Substitutions in a helical minibinder against an ABM domain protein

The target was an ABM domain-containing protein from the fungal order Eurotiales, represented by this sequence: MYGVTEIAFAPLRKDICLTDPNSDAYKTLTEKALKLIKGWKGCQRIYWGVEIENPDRLRLFVDWDSMEVHNEANKDPAYLPAVIPIGSVCSGPHTVYHARFQPHPPVVLVEAPVTEVMTTYYPADYSADDQKKYHNSTTKFLEACRSLDGGCLSCTSGWVDEVQEIEGEKLKAYVALLGWKSVDHHLAFRETASFKKLIEGMDQPRDWEKMEAVHVKVTEYNG

The starting design was a minibinder of 91 residues: SKEAIIEMFEAFVEALREPEKNVGLLEIYKEKVQELLRVHLKELEPEERRELIESMIETLRGTEEEVKDHPEVKEIVEDVIETLEELLREV

Computed backbone of the complex, before any changes:
């Protein structure tokens, strides 16, 4: 049985440098929060860092054995002391949801120096067959991107378990992670004839209702 | 366990001591803290439960100086105290 990936993000306080190992914020996050989470029963891996486009935004990825394991942690009063120190480096509320990446774990986060996080949103009543068809089509596209010269280094993708509510509309979210040498390499690849031909050859029109994309620079917490 | 309840409560109180920094966090987690207190304090024997609840109320009231200029956080403190007082009456 493979697990699920918790994806969490929040705005950071303005006066901190989360990536400086000597900062109070770095020490608070790693020594008080991530240490406890990593030691929690059923926590597999933790990846953390910031968005490149928005370096004042925390990005946290946590691999759990299952949704049930993470839900049980949230019911245990011993777990809240890990969450509170994360909030102390943030200036606002967290967004949290869980993706079922295939393949799992999302090794792209450690295999590439930069990871593109592309989130797309569809009607919440997208059938199981439509979800499977979309995942299969996306997997073929991502594999083609990986195989092309200058393409992505690694990739994974999957559906988000939680129905999202955005501006009063209920939406089903899908996340793709693509590894790049840099943001500039990604942008250059999108300008190639090979990529343009690949995107034109996709079997179905894009029908997402909303799309969000950012790049993150994360590292694995090892204790 | 009793130790886990105490550790959770102490982490919440520590956040209260820096109200400007933590108001957003405290608003999100107030209801979670209240829920966990309601569920897990009832697992203690009545005398032990009473003593712990009274100690928690005293600790929260002791944050008055830190929170007096932050109405949103002051309300959070008052809400958690009210929850604890309800639990104390049920002992």
């Amino acid at each position: 049985m493979y697990g699920v990936t918790e994806i969490a993000f929040a705005p950071l306080r303005k006066d901190i440098c989360l990536t400086d190992p000597n900062s109070d914020a770095y020490k608070t996050l790693t020594e008080k929060a991530l240490k406890l989470i990593k030691g929690w029963k059923g926590c597999q891996r933790i990846y953390w860092g910031v968005e490149i486009e928005n370096p004042d935004r925390l990005r946290l990825f946590v691999d759990w054995d299952s949704m049930e394991v993470h839900n049980e942690a949230n019911k245990d009063p011993a777990y809240l002391p890990a969450v509170i120190p994360i909030g102390s480096v943030c200036s606002g509320p967290h967004t949290v949801y869980h993706a079922r990446f295939q393949p799992h774990p999302p090794v792209v986060l450690v295999e590439a120096p930069v990871t593109e996080v592309m989130t797309t949103y569809y009607p919440a009543d997208y059938s199981a067959d439509d979800q499977k068809k979309y995942h299969n089509s996306t997997t073929k596209f991502l594999e083609a991107c990986r195989s092309l010269d200058g393409g992505c280094l690694s990739c994974t993708s999957g559906w988000v378990d939680e129905v999202q509510e955005i501006e009063g509309e209920k939406l089903k979210a899908y996340v793709a992670l693509l590894g790049w040498k840099s943001v500039d390499h990604h942008l250059a690849f999108r300008e190639t004839a090979s990529f343009k031909k690949l995107i034109e050859g996709m079997d179905q029109p894009r029908d997402w209702e909303k799309m969000e994309a950012v790049h993150v620079k994360v590292t694995e917490y090892n204790g | 366990s009793k130790e886990a309840i105490i550790e959770m409560f102490e982490a919440f109180v520590e956040a209260l001591r820096e109200p400007e920094k933590n108001v957003g966090l405290l608003e999100i987690y107030k209801e979670k803290v209240q829920e966990l207190l309601r569920v897990h304090l009832k697992e203690l024997e009545p005398e032990e439960r009473r003593e712990l609840i009274e100690s928690m109320i005293e600790t929260l009231r002791g944050t008055e100086e830190e929170v007096k200029d932050h109405p949103e956080v002051k309300e959070i403190v008052e809400d958690v105290i009210e929850t604890l007082e309800e639990l104390l009456r049920e002992v």

The site was a largely nonpolar stretch of the target running from Asn74 to Pro93, helical at first and ending in a loop, with Arg13 nearby. The binder's first helix laid Ala4, Met8 and Ala11 against target Pro77, Ala78, Leu80 and Pro81. From the following loop, binder Lys21 reached target Arg13, and Leu25 met target Ile84 and Gly87. The second helix contributed Ile28, Tyr29, Lys32, Leu36 and His40. All structures and binding effects here are computed predictions, not experimental findings.

Each trial made one substitution in the working design, the best sequence found up to that point. The first was A4V, which was predicted to lose on binding against the starting design. Binder Ala4 had rested its methyl group on target Pro77 and Ala78. With valine there, the complex could not be modelled reliably, suggesting that a branched side chain did not fit so close to the proline ring.

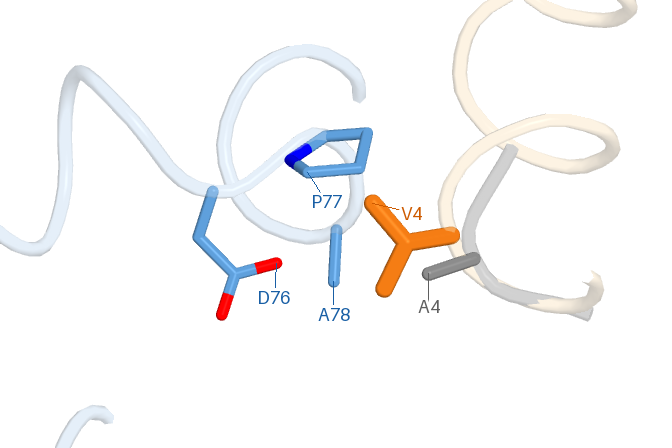
A4V overlaid on the earlier pose, with the old side chain gray, the new one orange, and target Asp76, Pro77 and Ala78 blue. Throughout, dashed lines are the polar contacts of just the one model drawn; the text counts only contacts that most of the models share.

Predicted binding after A4I was worse than that of the working design. Isoleucine offered target Pro77 and Ala78 more nonpolar surface than alanine, yet no convincing binding arrangement emerged. Added hydrocarbon helps only where there is space for it, and space appeared scarce here.

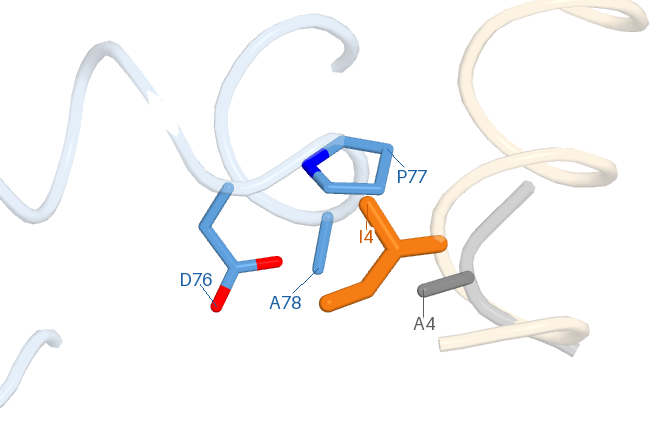
A4I overlaid on the earlier pose, beside target Asp76, Pro77 and Ala78.

The computed effect of A4D was unfavorable for binding. The binder's placement was again uncertain. Aspartate would have put a negative charge against nonpolar Pro77 and near the target's own Asp76, a plausible cost on top of its greater size.

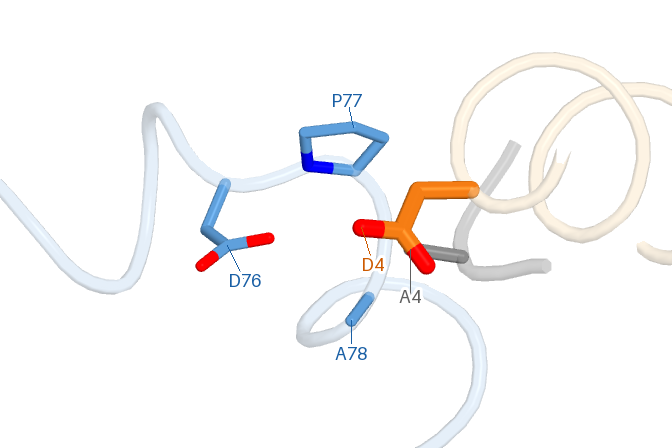
A4D with target Asp76, Pro77 and Ala78.

The V39T variant was predicted to bind the target far better, and it became the working design. Neither valine nor threonine at this position in the second helix kept a steady contact with the target. Elsewhere, binder Leu25 left target Ile84 for Gly92 and Pro93, binder Ile28 lost Pro93, and the backbone hydrogen bond between binder Lys21 and target Arg13 disappeared. Exchanging a methyl for a hydroxyl may have altered how the binder settled, but the contacts did not explain so large a gain.

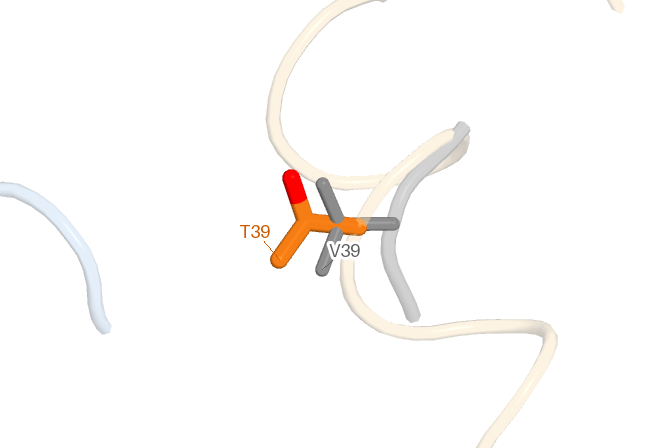
V39T, with no target residue near enough to be drawn.

Against this working design, the A4T variant lost heavily on predicted affinity. Alanine had been lying against target Ala78, whereas threonine yielded no dependable model of the complex. Nonpolar, charged and polar replacements had now all fared worse. Each was larger than alanine and less inclined to form a helix, and either property could have been responsible.

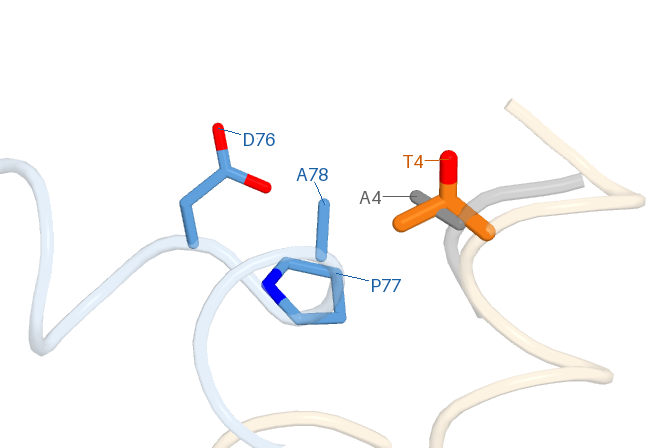
A4T with target Asp76, Pro77 and Ala78.

Binding after T39L was, by prediction, greatly reduced. Binder Thr39 had no steady target contact to lose, but leucine left the bound arrangement unresolved. Since threonine outperformed both valine and leucine, a small polar group seemed to suit this position at the edge of the interface.

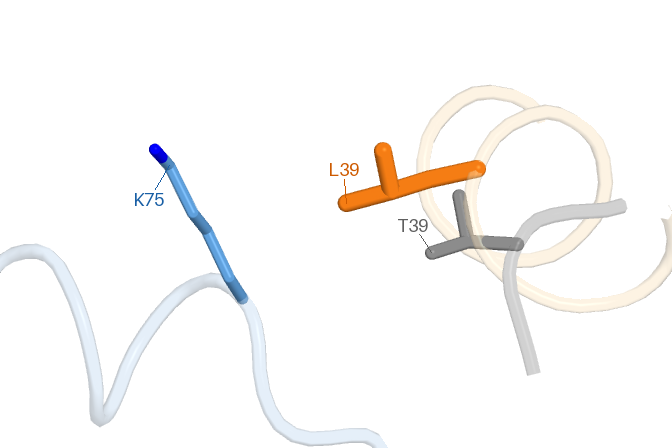
T39L with target Lys75.

Y29F was expected to lose on binding by a wide margin. In the working design, binder Tyr29 leaned on target Ile84. Phenylalanine kept the ring and removed only the hydroxyl, yet the binder could no longer be placed with confidence. The hydroxyl therefore appeared important, although no hydrogen bond to the target accounted for it.

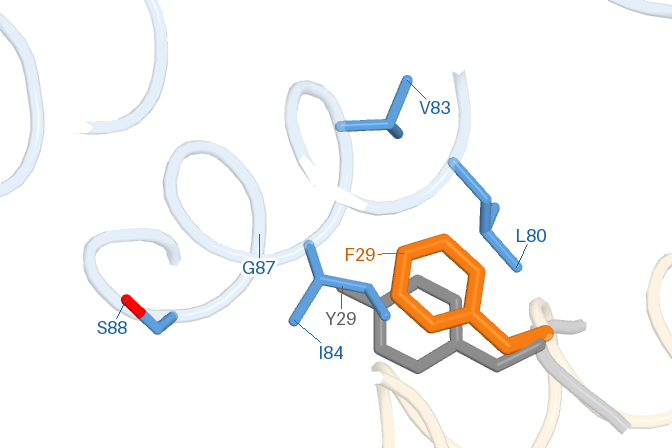
Y29F among target Leu80, Val83, Ile84, Gly87 and Ser88.

Modelled binding after L25K was far worse than that of the working design. From the binder's loop, Leu25 had covered target Gly87, Gly92 and Pro93. Glycines let a side chain approach the backbone closely, and proline offers a hydrocarbon ring. Lysine gave no reliable complex, perhaps because this patch had no opposite charge to repay the removal of water from its ammonium group.

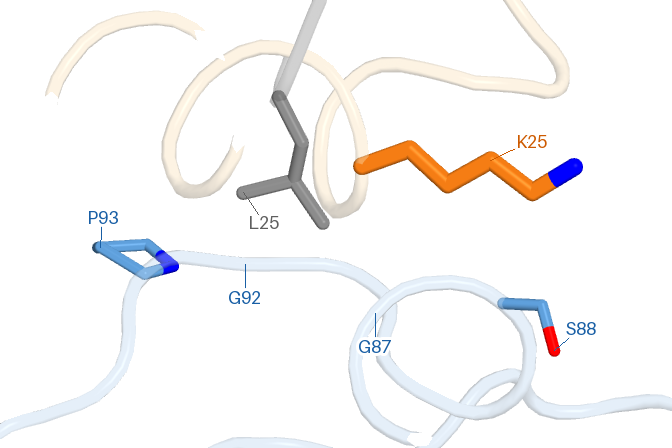
L25K with target Gly87, Ser88, Gly92 and Pro93.

The predicted effect of F12L was strongly unfavorable. Phe12, in the binder's first helix, had only grazed target Ile84, yet with leucine the binding mode became uncertain. So slight a contact hardly explained the loss. The ring may instead have supported the binder's own packing behind the interface.

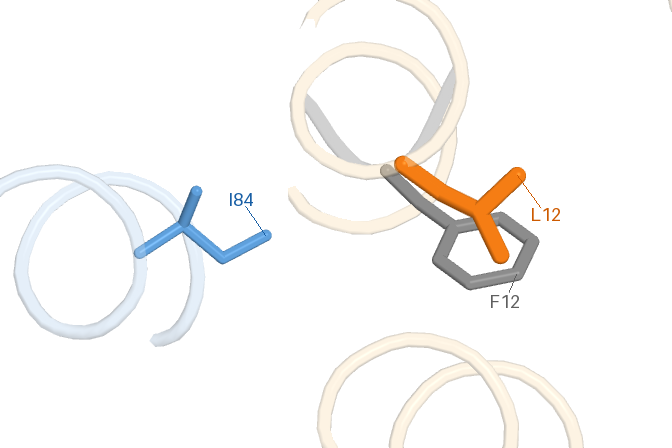
F12L overlaid on the earlier pose, beside target Ile84.

The K32T variant was computed to bind far worse. Binder Lys32 had reached from the second helix to hydrogen-bond with the backbone of target Asn74 while lying against Leu80. The much shorter threonine merely brushed both. Binder Ile5, Leu25 and Ile28 gained contacts with target Pro77, Ile84 and Pro93, respectively, while Leu25 lost Gly92 and Pro93. This rearrangement apparently could not replace lysine's combination of a nonpolar stem and a hydrogen-bonding tip.

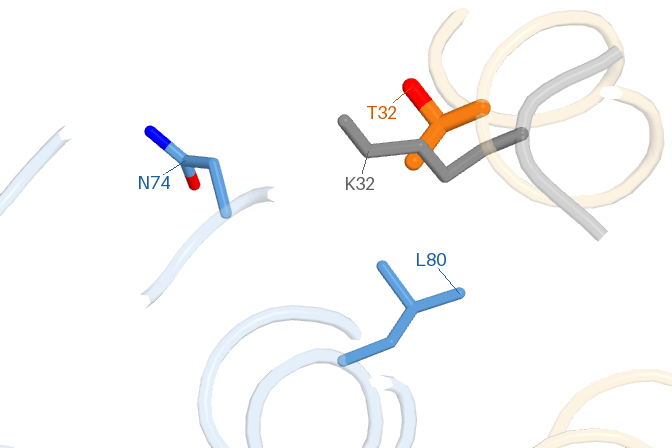
K32T with target Asn74 and Leu80.

The H40N variant won on predicted affinity and became the working design, now V39T+H40N. His40, in the binder's second helix, had hydrogen-bonded to the backbone of target Lys75 and rested on Pro77. Asparagine kept only the proline contact. The improvement thus came despite a lost hydrogen bond, possibly because the compact, neutral amide fitted more comfortably than the ring.

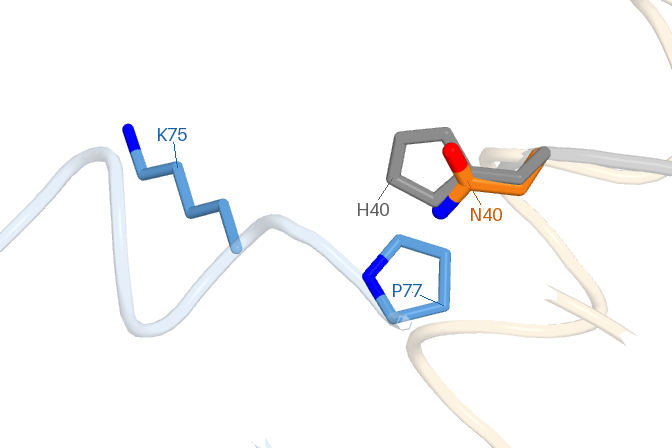
H40N with target Lys75 and Pro77.

Binding after M8F was sharply reduced in the prediction. Binder Met8 had extended from the first helix onto target Pro77 and Leu80, and the phenylalanine variant found no well-defined position on the target. Both side chains are nonpolar, so shape was the likelier cause: methionine can bend around neighbors that a rigid ring would crowd.

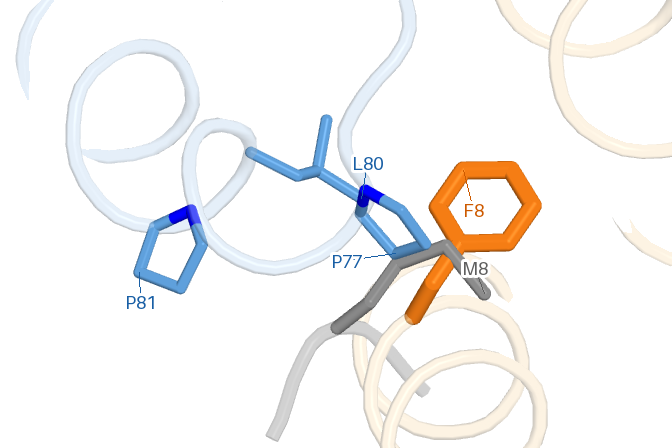
M8F with target Pro77, Leu80 and Pro81.

Against the working design, E7K was predicted to roughly tie on binding, and it was not carried forward. Glutamate and lysine at this first-helix position each made only glancing contact with target Pro81. Tolerance of a full charge reversal suggested that the side chain mostly faced water.

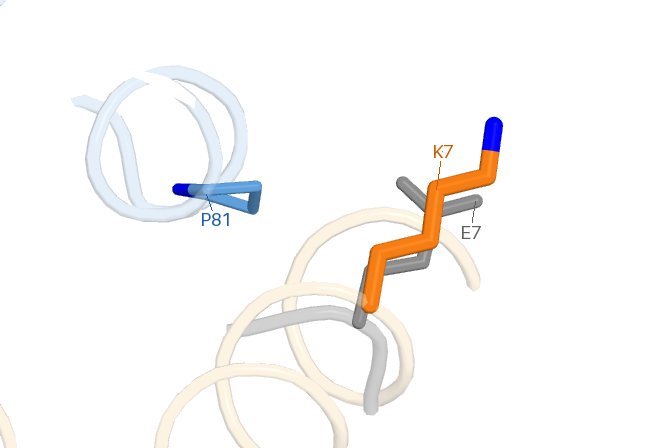
E7K with target Pro81.

Computed binding after F12I was far worse than that of the working design. Isoleucine actually pressed on target Ile84 more fully than phenylalanine had. Binder Lys21 regained its backbone hydrogen bond with target Arg13, Leu25 traded target Pro93 for Ile84, and Tyr29 took over target Leu80 from Lys32. Closer local contact was thus no guarantee of improvement. As leucine had also done poorly, the aromatic bulk of Phe12 probably helped hold the binding face in shape.

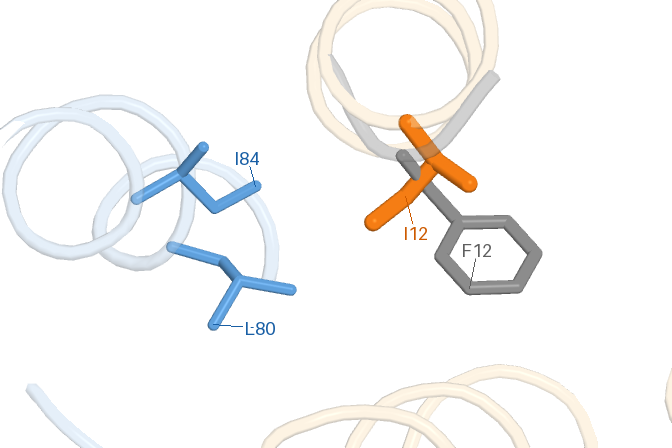
F12I with target Leu80 and Ile84.

The modelled effect of N40E was highly unfavorable for binding. Binder Asn40 had sat against target Pro77, while glutamate produced no trustworthy complex. Nearby target Lys75 might have seemed a natural partner, but any attraction was apparently outweighed, perhaps by the cost of holding a longer, charged side chain against the proline.

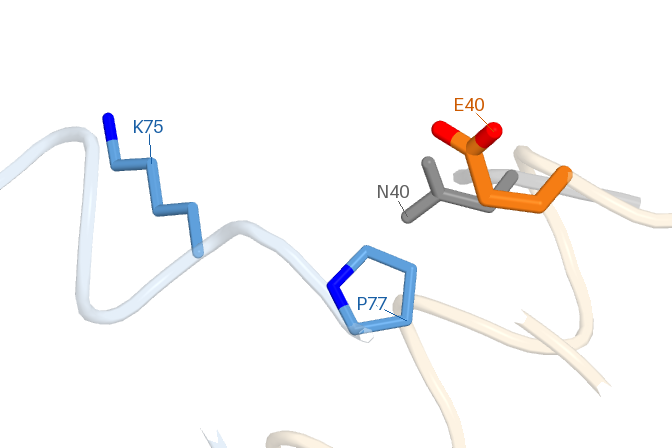
N40E with target Lys75 and Pro77.

The L36D variant was predicted to bind worse. Leu36, in the binder's second helix, had spanned target Lys75 and Pro77, whereas aspartate reached only Pro77. Binder Ala4 also lost Pro77, although Ala15 gained target Ile84. No salt bridge to Lys75 appeared, which suggested that this lysine served better as a packing surface than as a charge partner.

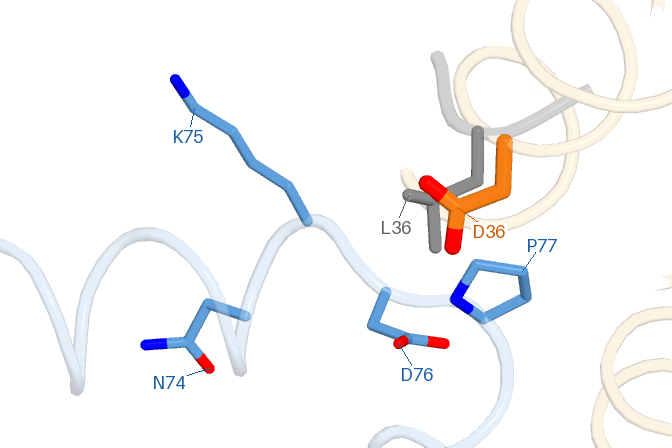
L36D with target Asn74, Lys75, Asp76 and Pro77.

Against the working design, the Y29V variant lost substantially on predicted affinity. Tyrosine had reached from the second helix to target Ile84, but valine made no lasting target contact. Binder Leu25 moved from target Pro93 to Ile84, and Leu36 replaced Lys32 against target Leu80. Together with Y29F, this suggested that the position needed the full length of tyrosine, hydroxyl included.

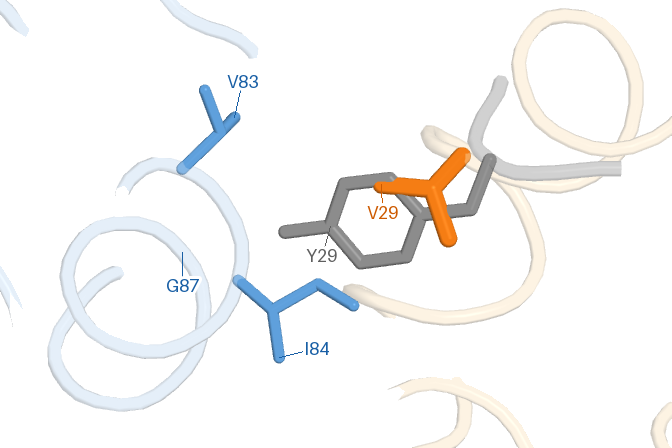
Y29V with target Val83, Ile84 and Gly87.

Binding after V33M was predicted to fall steeply. Val33, in the binder's second helix, had been only lightly in touch with target Leu80, and methionine left the complex poorly defined. The longer chain may have crowded the interface or the binder's core, though the contacts could not settle this.

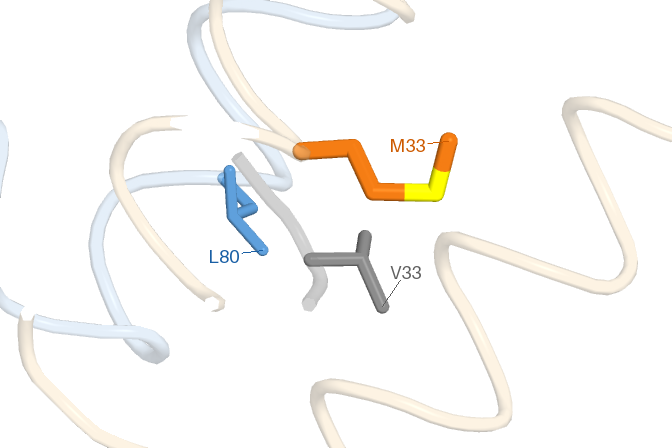
V33M with target Leu80.

The best design overall was V39T+H40N, which had a confidently modelled interface and was predicted to bind far better than the starting design: SKEAIIEMFEAFVEALREPEKNVGLLEIYKEKVQELLRTNLKELEPEERRELIESMIETLRGTEEEVKDHPEVKEIVEDVIETLEELLREV

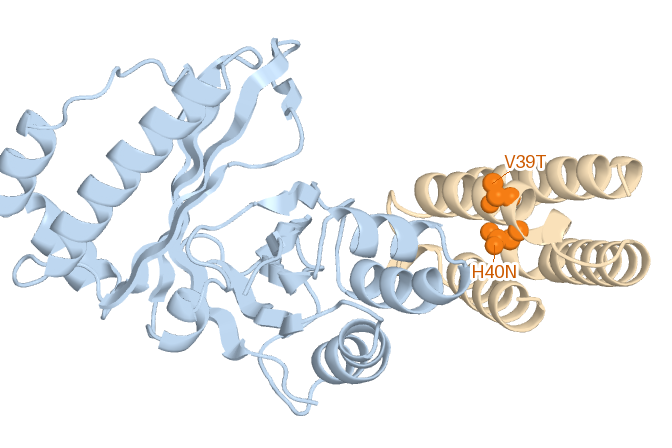
The final complex, with the target pale blue, the binder pale orange, and the V39T and H40N side chains as orange spheres.

The predictions favored a closely fitted, mostly nonpolar face over target Pro77, Leu80, Pro81 and Ile84. On the binder's first helix, this meant a very small residue at position 4 and flexible methionine at 8, backed by aromatic Phe12. Ala11 also met the target but was never varied. In the loop, leucine at 25 suited the target's glycine and proline patch. On the second helix, the favored residues were tyrosine at 29, lysine at 32 long enough to reach the backbone of target Asn74, compact valine at 33 and nonpolar leucine at 36.

Both predicted gains came from small, neutral, polar side chains at the edge of this face, Thr39 and Asn40, while position 7 accepted either charge. The predictions argued against added bulk at binder positions 4, 8, 33 and 39, a positive charge at 25, a negative charge at 36 or 40, and any trimming of Phe12, Tyr29 or Lys32.